Changing a nanobody against a lipocalin-like protein

The target is a lipocalin-like domain-containing protein from Verrucomicrobiales, possibly just one domain of it: MKNSSLLSLVLSSMFLLSGTSSRAENLAEILESAGLGTLIGTWVDQDTNGQAISLTYTWRIKDRVLGLSIKAPGDDSEGLIAVDPESGEVMQVSADENGGVGMGQWTEENGVATLILKTVDSDKKEETVKVSHRIENDQLIVGLQNSTTGDAGAITLVRKAE

The starting binder is a nanobody, numbered sequentially along its chain: QVQLVETGGGLVQPGGSLRLSCAASGFTSRVLGTGWARQVPGKGLEWVSYIKVSGSTYYQDSVKGRFTISRDNAKSTVYLQMNSLKPEDTAVYYCATLFIDSEDGEIRYSWGQGTQVTVSS

The site combines a target strand, D151 to T156, with loops carrying T48, Q51, A52 and P73 to D75. The binder's CDR3 lies along the strand, CDR1 reaches D151, and CDR2 and the framework meet the loops. All structures and binding effects here are computed, not measured, and may be mistaken. Each round makes changes to the running best, initially the starting binder.

Is the Y58→Q + I107→M variant predicted to bind more strongly or more weakly than the running best?

Result: Far more weakly. In CDR2, Y58 rests against the target's P73 and G74. In CDR3, I107 touches the target's G153 and A154 and forms a backbone hydrogen bond with A154. The variant has no reliable pose, perhaps because glutamine lacks a flat ring to cover P73, though methionine may contribute.

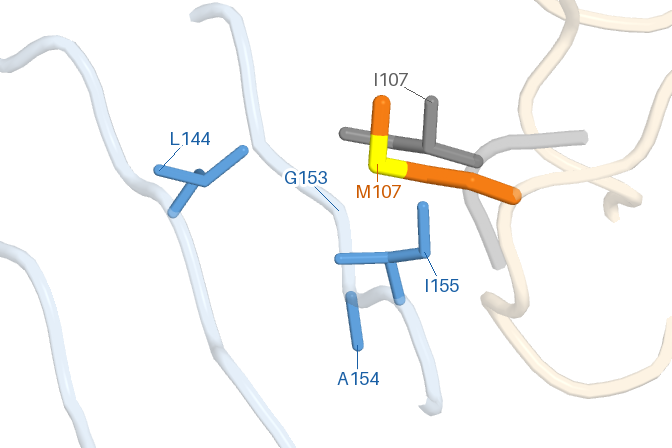
I107→M near target L144 and G153 to I155, with the old side chain gray, the new one orange and target residues blue. These views use one predicted model apiece and draw its polar contacts as dashes; the text follows the consensus of the predictions, so the two can differ.

Is Y58→E + G105→F expected to bind better, worse or the same?

Result: Far worse. Glutamate replaces the ring with a negative charge near the target's acidic E97. Phenylalanine adds bulk at CDR3's G105, whose backbone also bonds to target A154. Either could be disruptive, and no dependable pose emerges.

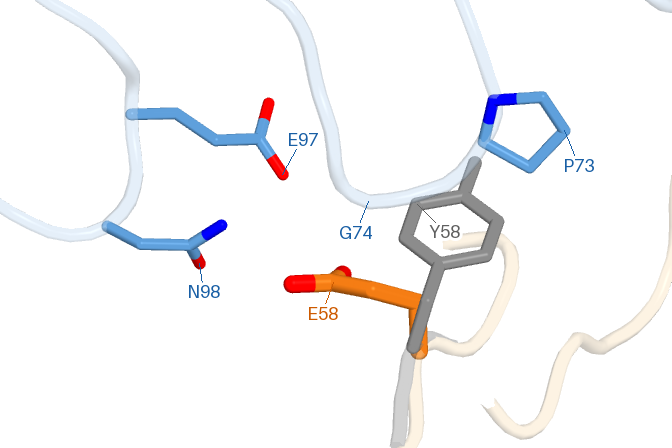
Y58→E near target P73, G74, E97 and N98.

Would the model prefer I107→P + Y109→F for engaging the target?

Result: No, it prefers the running best by far. Proline has no backbone NH to donate, which probably spoils pairing with the target strand. CDR3's Y109, which lies against target A52, keeps its ring but loses its hydroxyl. The variant cannot be placed with confidence.

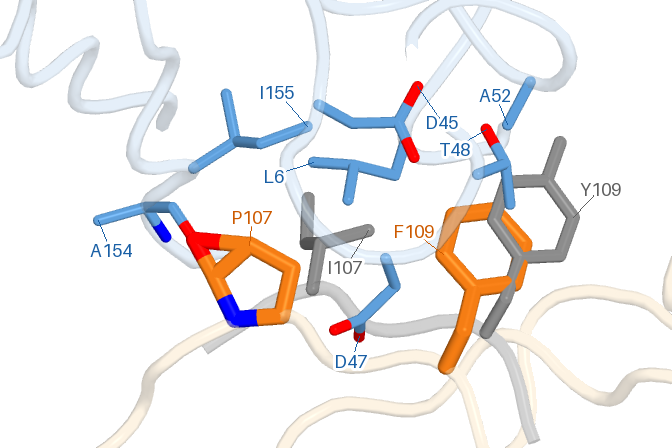
I107→P + Y109→F near target T48, A52, A154 and I155.

What is the predicted verdict on K52→S + Y109→L?

Result: Unfavourable; binding drops sharply. CDR2's K52 forms a salt bridge with target D75, which short, neutral serine cannot reproduce. Leucine also removes the ring beside target A52. With the pose uncertain, the two effects cannot be separated.

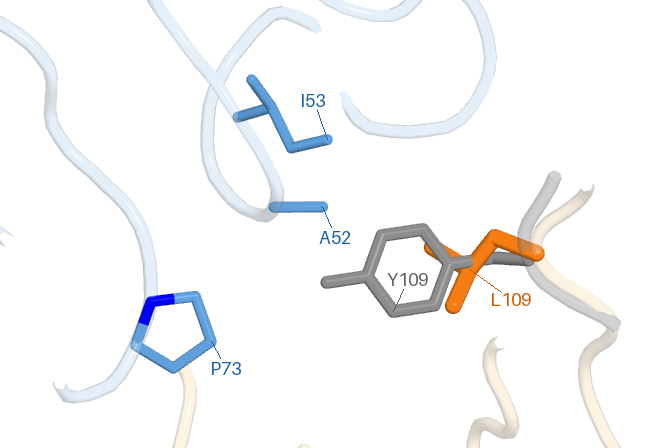
Y109→L near target A52, I53 and P73, with the variant laid onto the earlier design's pose.

Should E106→D + Y109→R make a stronger or weaker binder in the model?

Result: A much weaker one, with no convincing pose. CDR3's E106 hydrogen-bonds to target T156, and the shorter aspartate may not reach. Arginine puts a charge against the small, nonpolar target A52, plausibly a poor match.

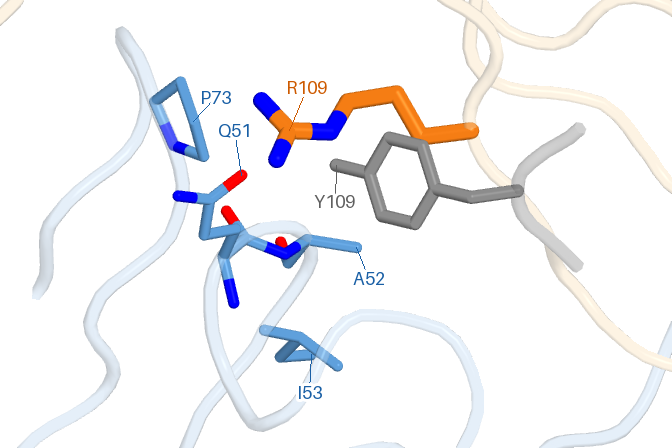
Y109→R near target Q51, A52, I53 and P73.

Does I100→Q + Y109→R leave predicted binding better, worse or unchanged?

Result: Far worse, again without a settled pose. CDR3's I100 only grazes target A152 and G153, so glutamine gives up little direct contact. Y109→R has now fared badly with different partners, which casts suspicion on it without isolating it.

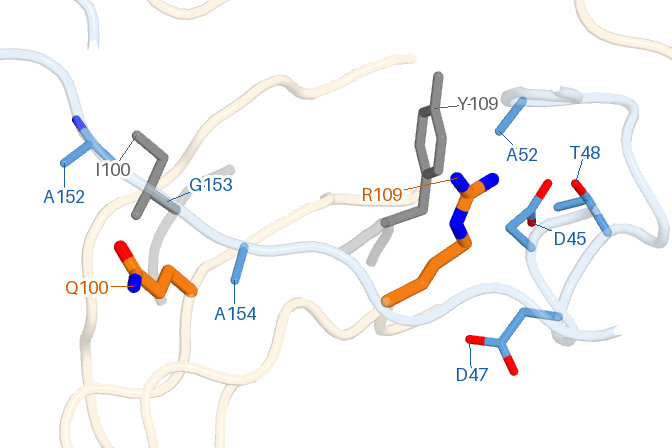
I100→Q + Y109→R near target T48, A52, A152 and G153.

Would Y58→R + I100→Y be preferred over the running best in the predictions?

Result: No, the running best is expected to bind better. Arginine removes the aromatic face over target P73 and G74, while tyrosine adds bulk beside the target strand. The pose is unreliable, but the result fits a need for a ring at binder position 58.

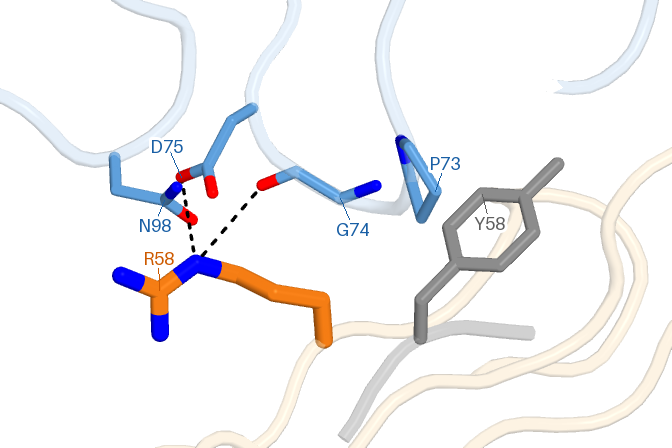
Y58→R near target P73, G74, D75 and N98.

What verdict does the model give G105→L + I107→L?

Result: Unfavourable; binding falls a long way. Both binder positions make backbone bonds to target A154. Leucine could restrict a conformation that glycine allows at 105, and it branches differently from isoleucine at 107. No trustworthy pose shows which matters.

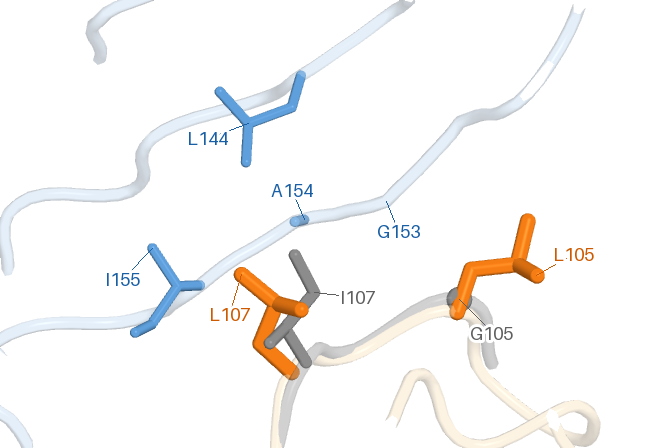
G105→L + I107→L near target L144, G153, A154 and I155.

Is S29→G + E106→Q a stronger or weaker predicted binder?

Result: Stronger, and it becomes the running best. Q106 keeps the hydrogen bond to target T156, so that bond needs no charge. Shedding a negative charge may suit this acidic target. CDR1 position 29 makes no steady contact before or after, though it may share the credit. The framework's L45 now also touches target Q51.

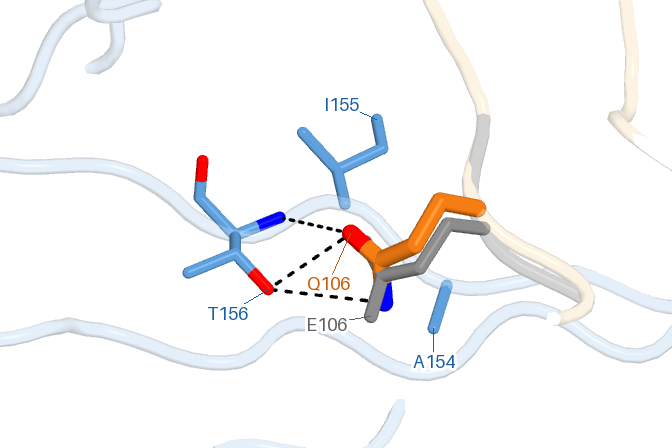
E106→Q near target A154, I155 and T156.

Is Y50→A + I107→A predicted to be better, worse or the same for binding?

Result: Far worse, with no credible pose. CDR2's Y50 leans on target P73, and I107 now sits against target G153, A154 and I155. Alanines probably leave gaps in both patches.

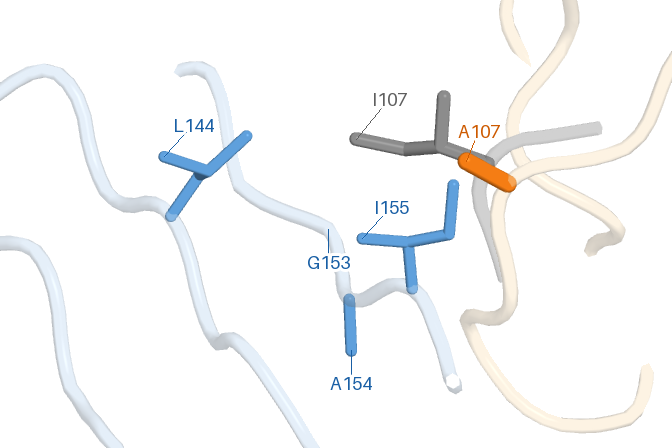
I107→A near target L144, G153, A154 and I155.

Would the predictions favour G105→N + Q106→H over the running best?

Result: No, the running best binds better in the model. Yet N105 keeps the backbone bond to target A154, while H106 still bonds to target T156 and adds contact with A154. The contacts do not explain the decline; strain in the loop is one possibility.

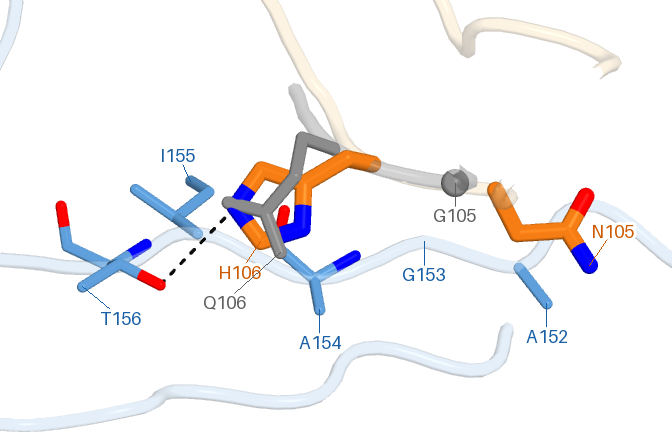
G105→N + Q106→H along target A152 to T156.

What is the computed verdict on Y58→W + I100→L?

Result: Favourable; binding goes up, and this becomes the running best. W58 still covers target P73 and G74 and adds a hydrogen bond to target E97. L100 only brushes the strand, as isoleucine did. The larger ring is a plausible source of the gain, though it is not tested alone. The binder's R30 loses its packing against target D151 but retains their salt bridge.

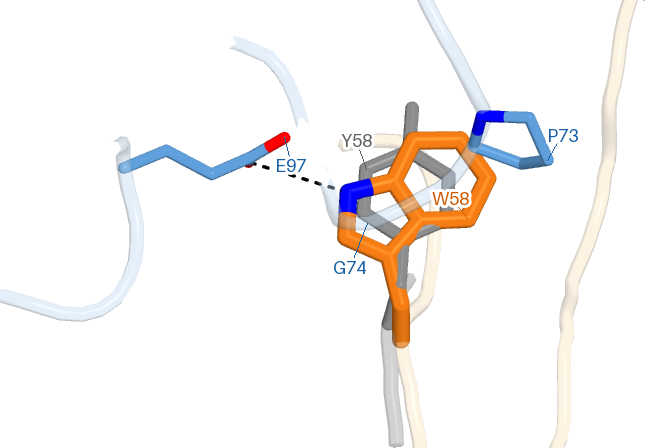
Y58→W near target P73, G74 and E97.

Does L100→W + Y109→T strengthen or weaken predicted binding?

Result: It weakens it greatly, leaving no reliable pose. Tryptophan may crowd target A152 and G153, which leucine hardly reaches, and threonine is probably too small to replace tyrosine against target A52.

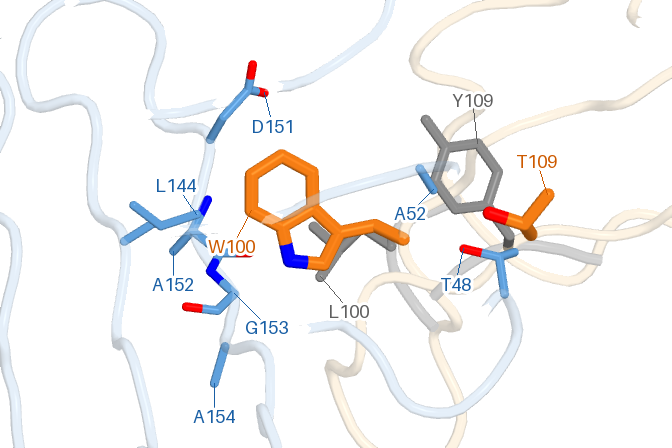
L100→W + Y109→T near target T48, A52, A152 and G153.

Is R30→K + L32→F modelled as better, worse or the same for binding?

Result: Better, and both CDR1 changes are carried forward. K30 preserves the salt bridge with target D151 and restores packing there. Position 32 has no steady target contact either way, so any help from phenylalanine is probably indirect. The binder's L45 also gains contact with target T48.

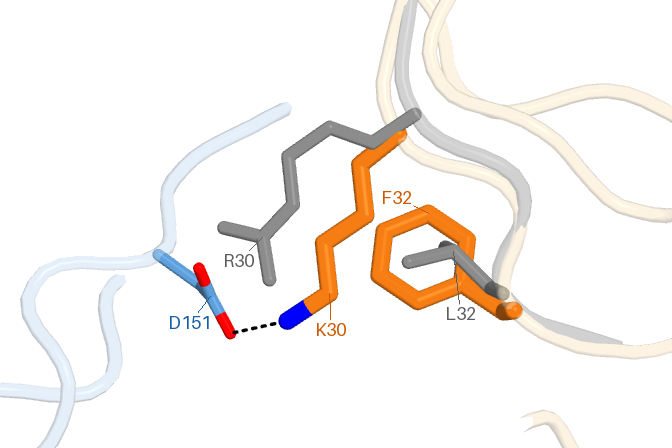
R30→K + L32→F, with target D151.

Would L100→K + Y109→N be the model's choice for engaging the target?

Result: No, the running best is far ahead. Y109 now lies against both A52 and I53 of the target, a nonpolar patch that asparagine is likely to cover poorly. Lysine also brings a charge next to target A152 and G153. The variant's placement is uncertain.

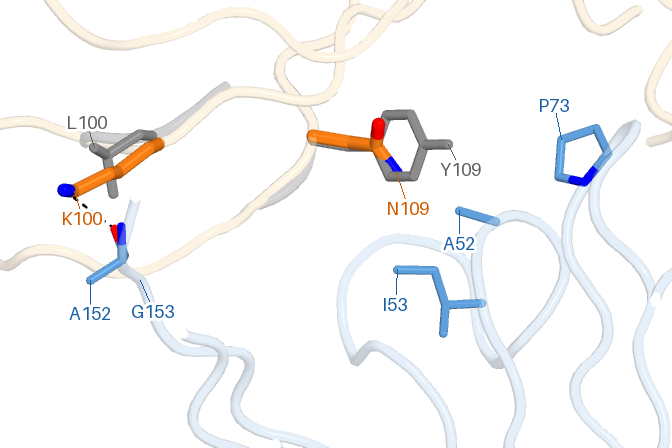
L100→K + Y109→N near target A52, I53, P73, A152 and G153.

What verdict do the predictions give L100→Q + I107→R?

Result: Neutral; binding is about level, so the running best stays. Q100 hydrogen-bonds to the backbone of target A152. R107 keeps the backbone bond to A154 and contact with I155, and trades packing on G153 for a salt bridge with D151. The binder's W47 gains a bond to the backbone of target A52, while K30 loses packing against D151. Gains and losses may cancel. Glutamine is evidently tolerable at 100 here, which points further toward Y109→R as the earlier problem.

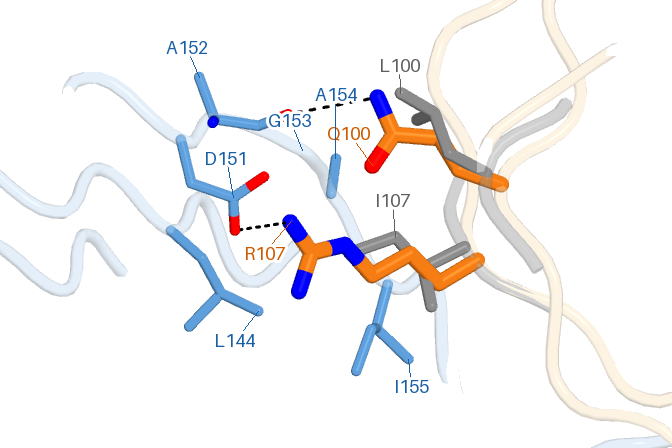
L100→Q + I107→R near target D151 to I155.

Is T34→S + V53→D expected to bind more strongly or more weakly than the running best?

Result: More strongly, and both changes are kept. Neither binder position, 34 in CDR1 or 53 in CDR2, touches the target steadily before or after. The contacts offer no explanation, though the loops' shapes could be affected.

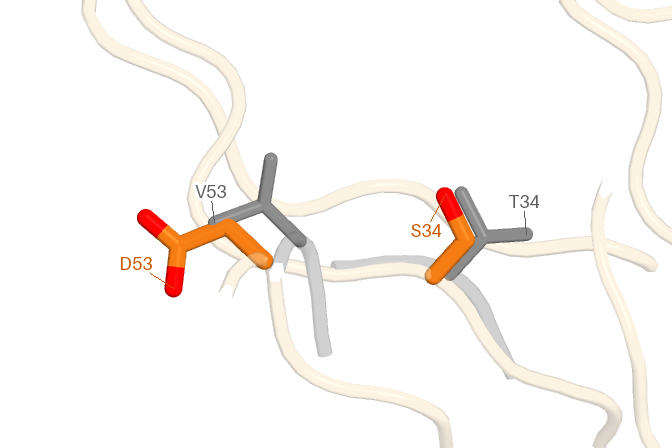
T34→S + V53→D, with no target residue close enough to be drawn.

That variant is the best overall, with a confident modelled interface and far better predicted binding than the start. It carries S29→G + R30→K + L32→F + T34→S + V53→D + Y58→W + I100→L + E106→Q: QVQLVETGGGLVQPGGSLRLSCAASGFTGKVFGSGWARQVPGKGLEWVSYIKDSGSTWYQDSVKGRFTISRDNAKSTVYLQMNSLKPEDTAVYYCATLFLDSEDGQIRYSWGQGTQVTVSS

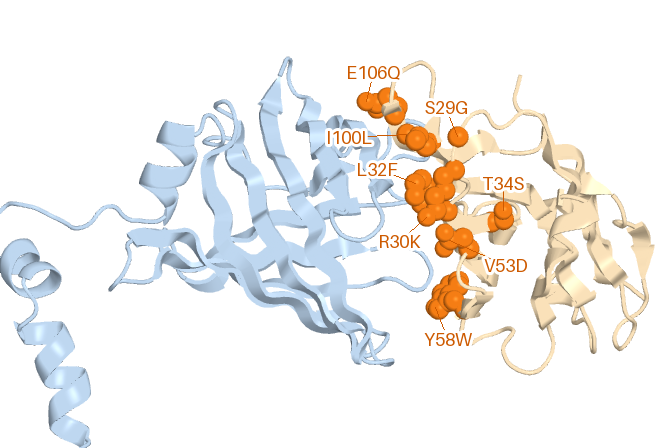
The final complex, with the target pale blue, the binder pale orange and side chains that differ from the start as orange spheres.

What does this target want from a binder? The predictions favour a CDR3 that pairs with the target strand, with G105 and I107 making backbone bonds to A154 and glutamine at 106 bonding to T156. Isoleucine suits 107, and arginine holds level there alongside Q100. Leucine serves at the peripheral position 100.

Over the target loops, the predictions favour aromatic side chains. The binder's W47, Y50 and W58 surround target P73, and W58 keeps that role although its bond to E97 is absent from the final model. Y109 covers target A52, while the framework's L45 and W111 meet target T48. Positive side chains complete the interface, with binder K30 pairing with target D151 and binder K52 with target D75.

The predictions argue against replacing Y109 or G105, putting a nonaromatic residue at 58, or using proline at 107. Because changes always come in pairs, these warnings rest on patterns and chemistry, with no single change tested alone.